The target is a DUF4019 domain-containing protein from an unclassified Moraxella, possibly a single domain of it.

Target sequence: MSKLKMLVVLGCILACQSSFAKSEILLQPSNEQRQAVKSAFMSSDNAQIRTAINEARHNIETLAINASCSMGYYIQGIASIRSPNVQAQVNLWSPTNGMQYITHDKCLNVVRIGNWSMPTKNALNFNIIYESAQSGENKSTHIEMIKQDGQWLVLSHL

Starting minibinder sequence: SKKEDIEYVHESFHKLGRRMHDIYLRYRANGRKLSPEDAAEHKAIDAVMRRAAALIEAGAPPAEVRAVLEAFFN

The predicted pose of the binder on its target:
């Protein structure tokens, strides 16, 4: 296979990823939503946990943004941060599953990302608190992440 | 209308997500076991939700996604 054929394949991959940019049905995160997620991180006094938070920060932001804009059981846009060890869809639920009175026309607020613990050097557990601005309902969701091949990947979002 | 179709899809995802949540609560309450009825409902809801989600990811018109969900409820 020539170098030209490899370049064409790479271009097609990038173009295909671009074609997933918008859906008329999915809620789209605003810049305000993205900034709120960045501001929701709680600190930790533990140096090892702080290091893990910093390493995982981008992937945690991706998770929180997509989950806050998700519908029902489905969290779109997290395939690249999902651990291959996830056994069932039930492990990665939308926080809206625990809410009764939301209209699904606005993303949830991300109030706080914290309550950090590390059961092992390669495991990071925490909570995200989601809130519906429409109904005032709150959901505390438990997240488990593991570090695999230098990346912090999501195992559970319940 | 398109707006009505989108609203139907959103409401349907919420209803099915709530059913899955209720199944999970019974699963936890019953020693992490599902009744045959709950296992069957879980499988059926999972299948339709994955099918609807795949259509949404592909950019399908809201009416097409709605039709899949309507078929499940009827």
């Amino acid at each position: 296979m020539s170098k030209l054929k490899m370049l064409v394949v790479l271009g097609c991959i990038l173009a295909c990823q671009s074609s997933f940019a918008k859906s008329e049905i999915l809620l789209q995160p605003s810049n305000e939503q993205r900034q709120a997620v960045k501001s929701a991180f709680m600190s930790s006094d533990n140096a090892q946990i702080r290091t893990a938070i910093n390493e995982a920060r981008h992937n945690i932001e991706t998770l929180a943004i997509n989950a806050s804009c998700s519908m029902g059981y489905y969290i779109q846009g997290i395939a690249s941060i999902r651990s291959p060890n996830v056994q069932a869809q039930v492990n990665l639920w939308s926080p809206t599953n625990g809410m009764q009175y939301i209209t699904h026309d606005k993303c949830l607020n991300v109030v706080r990302i914290g309550n950090w613990s590390m059961p092992t050097k390669n495991a990071l557990n925490f909570n995200i608190i989601y809130e519906s601005a429409q109904s005032g309902e709150n959901k505390s969701t438990h997240i488990e992440m593991i570090k695999q091949d230098g990346q912090w990947l999501v195992l559970s979002h319940l | 209308s398109k707006k009505e179709d989108i609203e139907y899809v959103h409401e349907s995802f919420h209803k099915l997500g709530r059913r899955m949540h209720d199944i999970y609560l019974r699963y936890r309450a019953n020693g992490r076991k599902l009744s045959p009825e709950d296992a069957a409902e879980h499988k059926a809801i999972d299948a339709v939700m994955r099918r609807a989600a795949a259509l949404i990811e592909a950019g399908a018109p809201p009416a097409e996604v709605r039709a899949v969900l309507e078929a499940f409820f009827n």

All structures and binding outcomes here come from computed predictions, not from measurements.

The first mutant combines I6A, H10I and R18E in the binder's first helix and is predicted to destabilize the complex severely. Originally, I6 rests against target E24, H10 hydrogen-bonds to the target backbone at I25 and H104, and R18 does so at N97. The mutant cannot be placed reliably, and no single edit can be blamed. The starting design is kept.

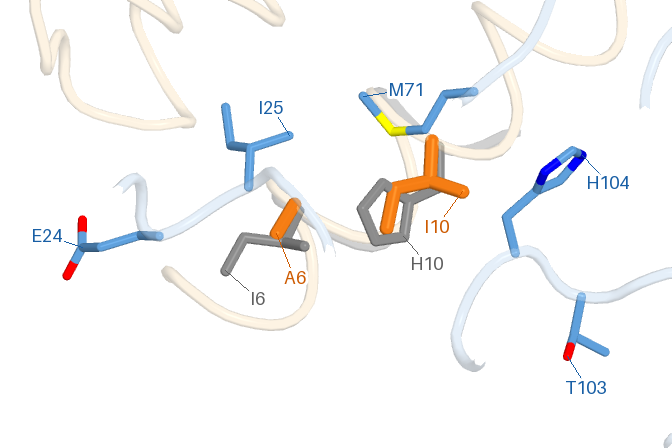
H10I and I6A overlaid on the earlier pose near target E24, I25, M71 and H104, with old side chains gray, new ones orange and target residues blue. These views use one predicted model apiece and draw its polar contacts as dashes; only those that persist from model to model count as bonds in the text.

Together, R18K, Y24H and I56Y give a poorer predicted binder. K18 only grazes target N97 and M99, without the arginine's backbone hydrogen bond. H24 keeps target W93 and adds L158, while Y56, in the second helix, gains a hydrogen bond to target Q76. The lost bond may outweigh these additions, and the edits are dropped.

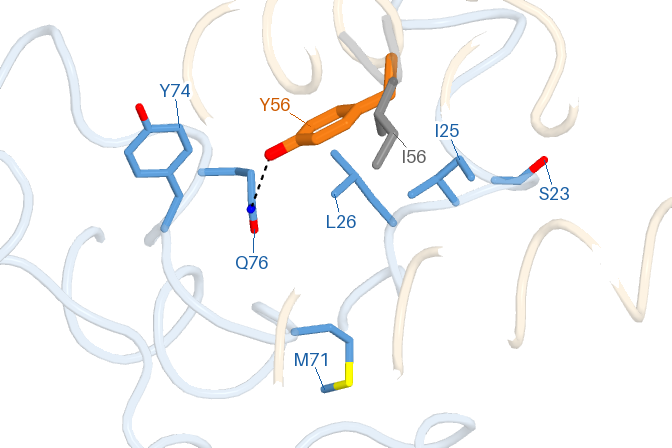
I56Y among target I25, L26, Y74 and Q76.

Y24K alone, in the first helix, is expected to hurt and is not kept. Lysine lies against target W93 as tyrosine does, but a flexible, charged chain is probably a worse partner for the flat indole than a phenyl ring is.

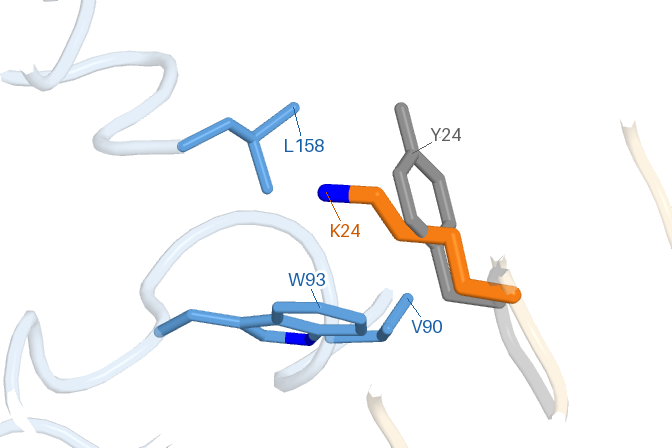
Y24K beside target V90, W93 and L158.

For Y24F with A53G, the predicted effect is positive, and both are carried forward. Phenylalanine preserves the contact with target W93 while shedding a hydroxyl, whereas glycine, in the second helix, loosens the contact with target Y74. A less polar ring may suit the tryptophan, but the contacts do not clearly explain the gain.

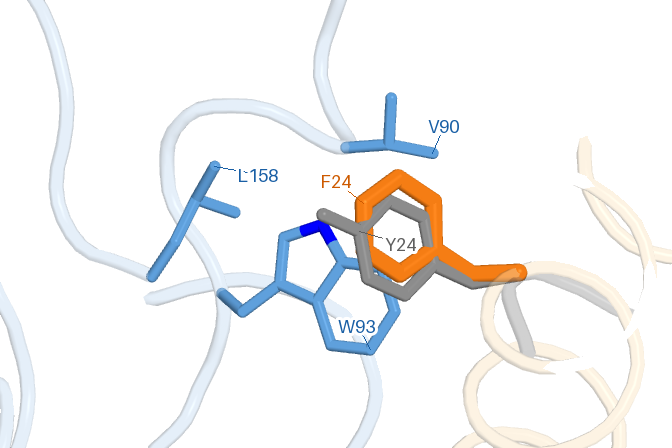
Y24F beside target V90, W93 and L158.

F13K, in the first helix, is predicted to stabilize the complex and joins the best design so far. Both side chains lie against target M71 and G72, so the contact changes occur elsewhere. Binder H14 gains a hydrogen bond to target H104, and binder M20 and I56 meet target W93 and Q76, respectively. Meanwhile, binder I6 leaves target I25, and binder H21 and F24 leave target W93. Replacing the ring with a polar chain may let the helices settle differently.

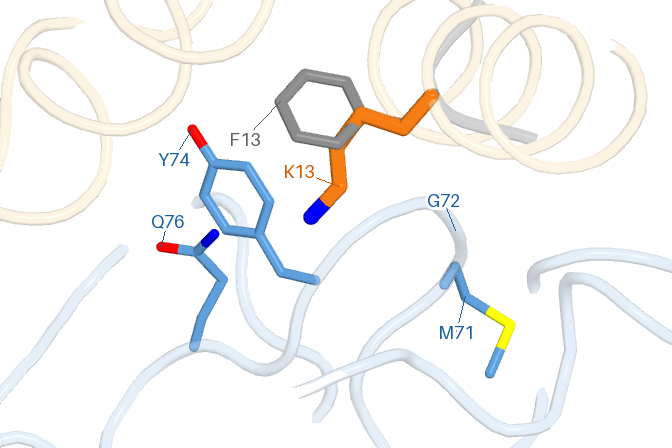
F13K near target M71, G72, Y74 and Q76.

The mutant carrying I45M, I56L and E57M, all in the second helix, is a much poorer predicted binder and is discarded. Beforehand, I45 touches target Y73, I56 touches target I25 and Q76, and E57 hydrogen-bonds to the backbone of target G77. Methionine cannot reproduce the carboxylate's bonding, but without a dependable model of the mutant complex, the cause remains open.

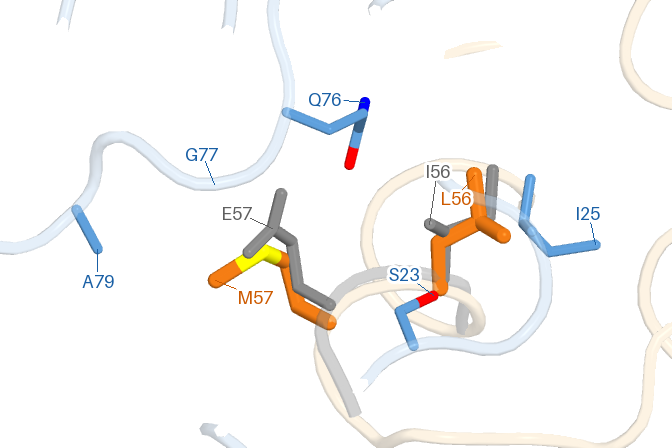
E57M and I56L overlaid on the earlier pose near target I25, Q76 and G77.

Pairing M20I with E57A has a strongly negative predicted effect, and neither is retained. No trustworthy binding arrangement emerges. Branched isoleucine may fit poorly where the flexible M20 meets target Y73 and W93, and alanine removes the group that bonds to target G77. Either could be responsible.

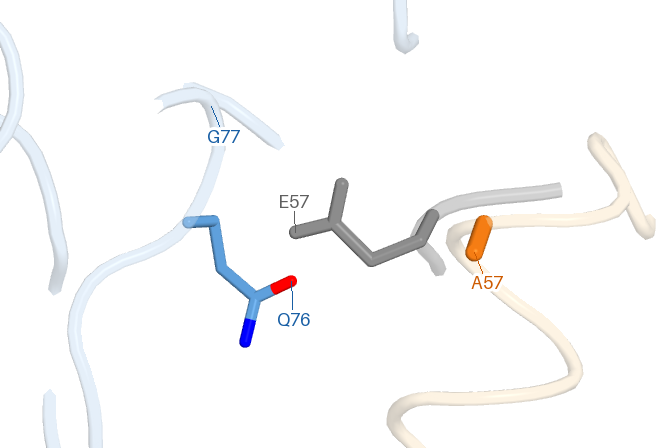
E57A overlaid on the earlier pose beside target Q76 and G77.

On its own, H10V is expected to hurt greatly. Binder H10 hydrogen-bonds to the backbone of target I25 and H104 and nestles against target L27 and M71. With valine, the binder's position becomes uncertain. This shorter side chain cannot form hydrogen bonds, which suggests that histidine anchors the helix by bridging separate target loops. H10 stays.

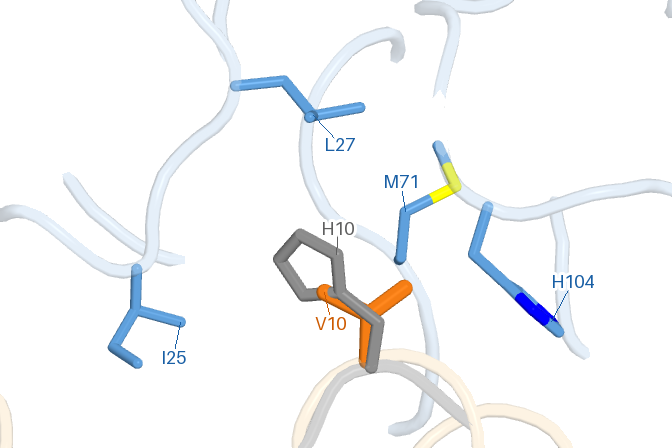
H10V overlaid on the earlier pose among target I25, L27, M71 and H104.

K13E and E57P are together predicted to destabilize the complex sharply and are set aside. The former reverses the charge beside target M71 and G72. The latter removes the side chain that reaches target Q76 and G77 and may distort the second helix, since proline lacks a backbone amide hydrogen. The modelled complex is too uncertain to separate these possibilities.

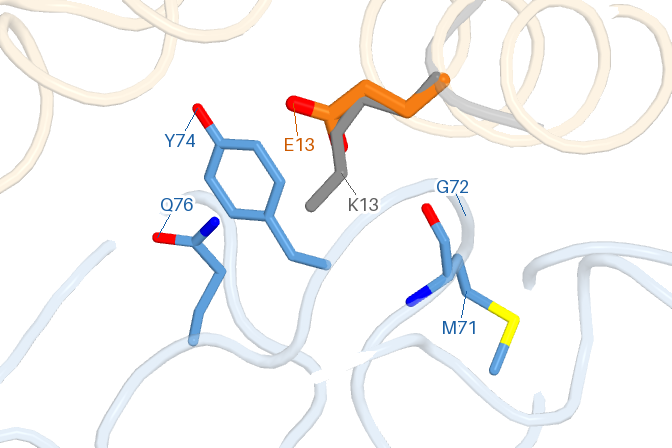
K13E overlaid on the earlier pose near target M71, G72, Y74 and Q76.

Combining E11R, G53N and F73L yields a better predicted binder, which becomes the best design so far. Where glycine only brushes the target, N53 rests on target Y74 and hydrogen-bonds to target Q76 and Q89. An amide can both donate and accept hydrogen bonds, so it is a plausible source of the gain, although no mutant isolates it. Binder R11 keeps the contact with target H104, and binder position 73 has no lasting target contact before or after. Elsewhere, binder R18 gains target M99, binder I56 leaves target Q76, and binder E57 loses its bond to target G77.

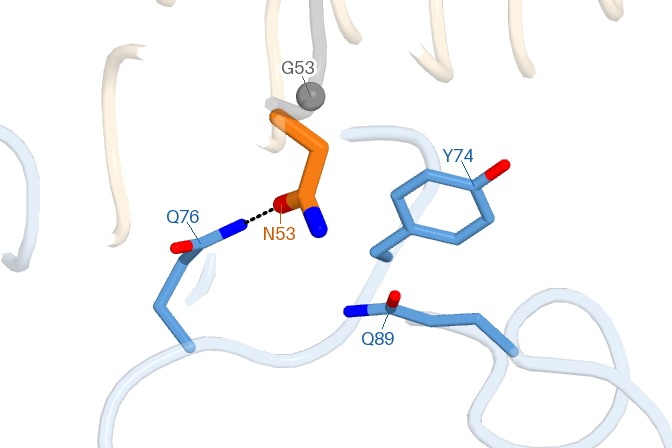
G53N with target Y74, Q76 and Q89.

The predicted effect of K13N is neutral, so lysine remains. Asparagine still touches target G72 but gives up the hydrogen bond to its backbone and the contact with target M71. Target Q76 also loses its bond to binder N53 while regaining binder I56. Apparently, neither the lysine's charge nor its length is essential.

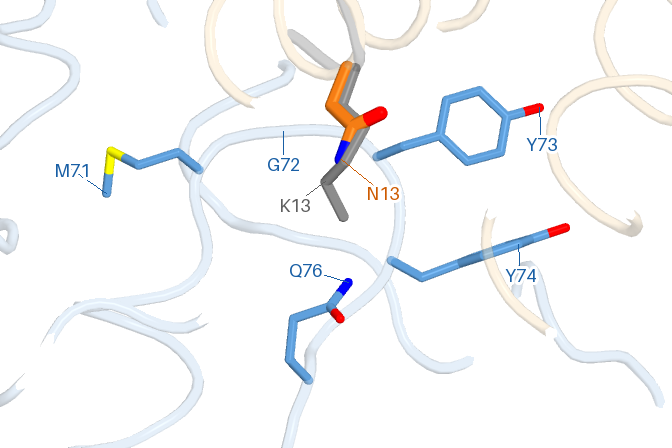
K13N near target M71, G72, Y73 and Q76.

K13F with H14W is expected to hurt badly, and the pair is rejected. Binder H14 hydrogen-bonds to target H104 and to the backbone of target T96 and M99, whereas the mutant has no convincing placement. Bulky tryptophan probably cannot fit that network, although restoring F13 also undoes an earlier predicted gain.

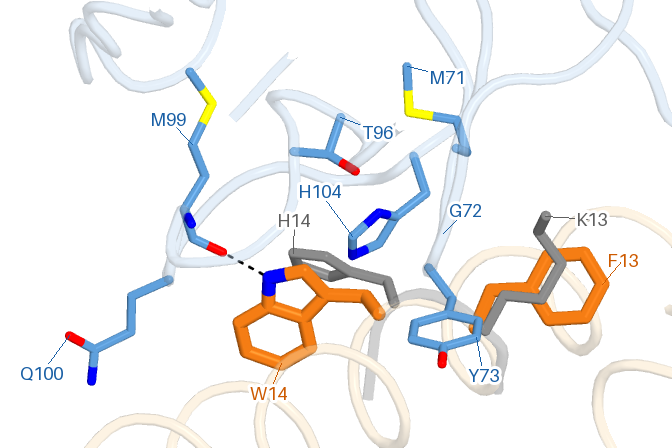
H14W and K13F among target M71, G72, T96, M99 and H104.

Introducing A58Y and G59Q, at the end of the second helix and in the following loop, makes a far poorer predicted binder, which is not kept. Neither original residue holds a steady contact, and the mutant cannot be positioned with confidence, so contacts offer no explanation. The turn may need a backbone shape that glycine adopts easily.

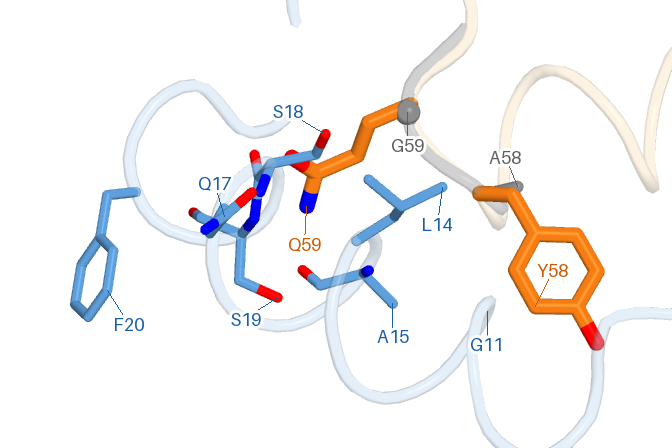
G59Q and A58Y overlaid on the earlier pose near target L14, A15, S18 and F20.

N53Q with A58R leaves predicted stability about the same, and neither is adopted. Glutamine retains the contact with target Y74 and the bond to target Q76, but not that to Q89, while binder I56 regains target Q76. R58 finds no regular partner. Either amide therefore seems acceptable at position 53.

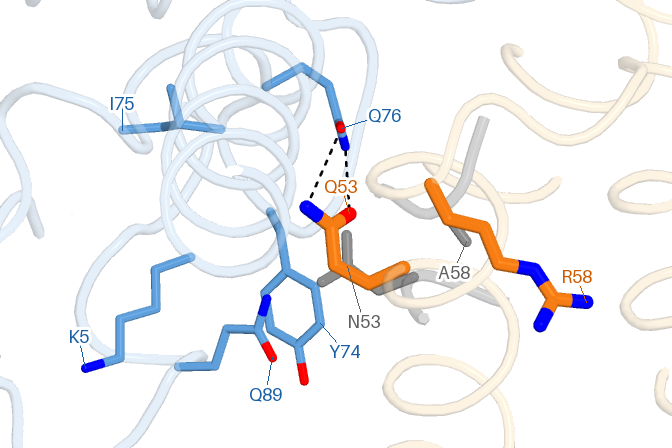
N53Q and A58R with target K5, Y74, Q76 and Q89.

E64Q, in the third helix, is expected neither to help nor to hurt. Neither side chain engages the target consistently, which probably explains why removing the charge matters little. E64 is retained.

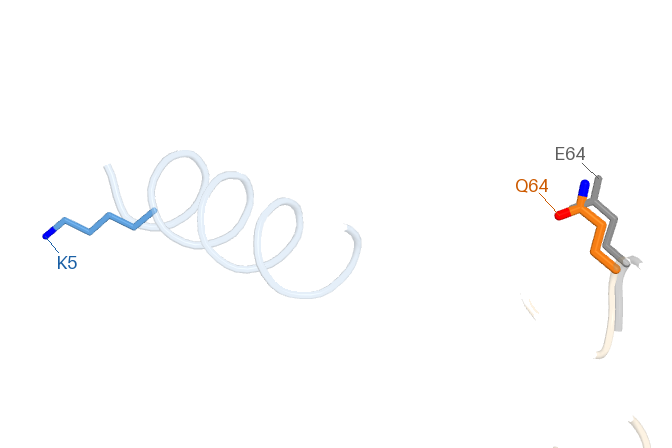
E64Q shown with target K5.

E57Y alone is predicted to destabilize the complex greatly and is dropped. In the best design so far, E57 hydrogen-bonds to target Q89, whereas the tyrosine mutant has no well-defined binding mode. Methionine, alanine and proline here also accompany large predicted losses, though alongside other edits. This polar patch seems to prefer glutamate, even if its partner varies.

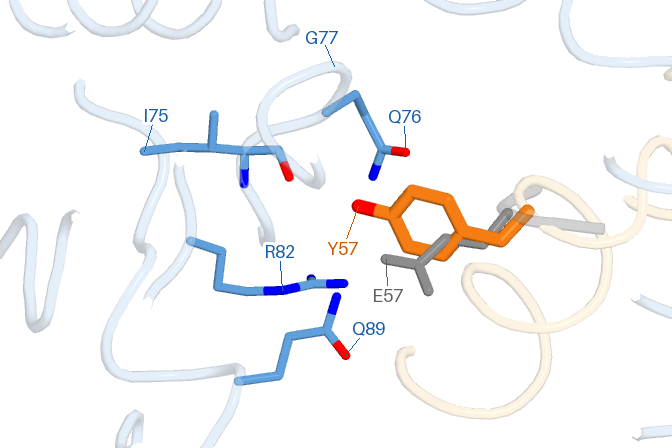
E57Y overlaid on the earlier pose near target Q76, G77, R82 and Q89.

For H14N with L16I, the predicted effect is strongly negative, and the best design so far stands. N14 still hydrogen-bonds to target T96 and H104 but loses the backbone bond to target M99 and the contact with target I102. Binder R18 also loses its bond to target N97 and its contact with M99, and binder K13 leaves target M71. Closer contacts of binder I16, I6 and I56 with target Y73, I25 and Q76, respectively, appear not to compensate. The histidine may organize its neighbors, although L16I could contribute to the loss.

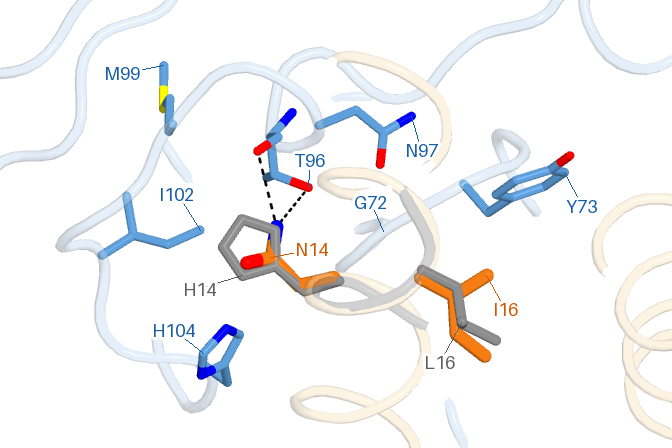
H14N and L16I among target Y73, T96, M99, I102 and H104.

The mutant with I45E and P62H is a much poorer predicted binder and is not carried forward. Binder I45 lies against target Y73, and binder P62, in the third helix, against target E24 and I25. The new contacts cannot be modelled reliably, but a charge against the aromatic ring or a larger residue in place of proline could each disrupt the fit.

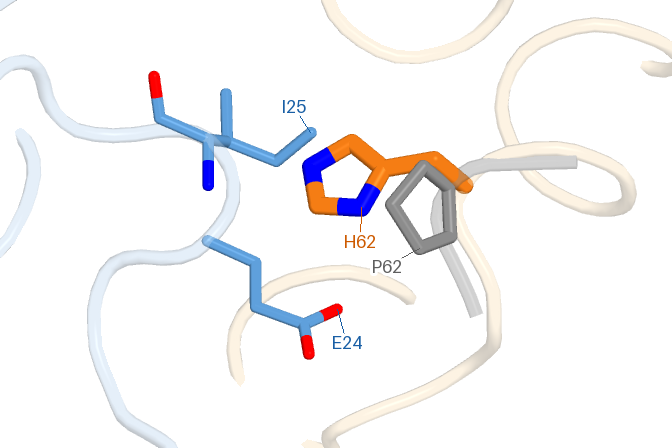
P62H overlaid on the earlier pose beside target E24 and I25.

The best design overall carries E11R, F13K, Y24F, A53N (by way of glycine) and F73L. It is a far better predicted binder than the starting design, and its interface is modelled with confidence.

Final sequence: SKKEDIEYVHRSKHKLGRRMHDIFLRYRANGRKLSPEDAAEHKAIDAVMRRANALIEAGAPPAEVRAVLEAFLN

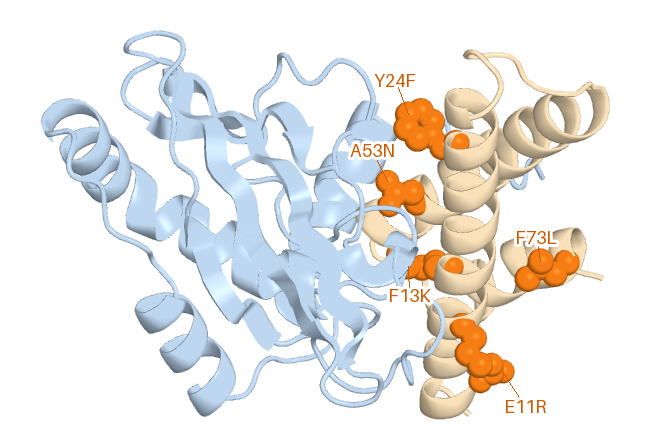
The final complex, with the target pale blue, the binder pale orange and side chains that differ from the start as orange spheres.

Against this target, the predictions favor a first helix that hydrogen-bonds to exposed backbone. Binder H10 bridges target I25 and H104, binder H14 engages target T96, M99 and H104, and binder R18 reaches target N97. The case for histidine is most direct at position 10, since positions 14 and 18 change only in combination with others. At binder position 13, lysine is preferred to phenylalanine, and asparagine does about as well as lysine.

On the second helix, the predictions favor an amide at position 53 and glutamate at 57, facing the target's Q76 and Q89. Nonpolar contacts surround these bonds: binder M20, I45 and M49 cover target Y73, with M20 also reaching target W93, and binder I56 and P62 cover target I25. Phenylalanine is compatible with binder position 24, although its contact with target W93 does not persist. The edits most clearly to avoid are H10V, E57Y and, less severely, Y24K. With less certainty, the predictions also discourage replacing binder H14 or the loop residue G59, or placing a charge at binder position 45.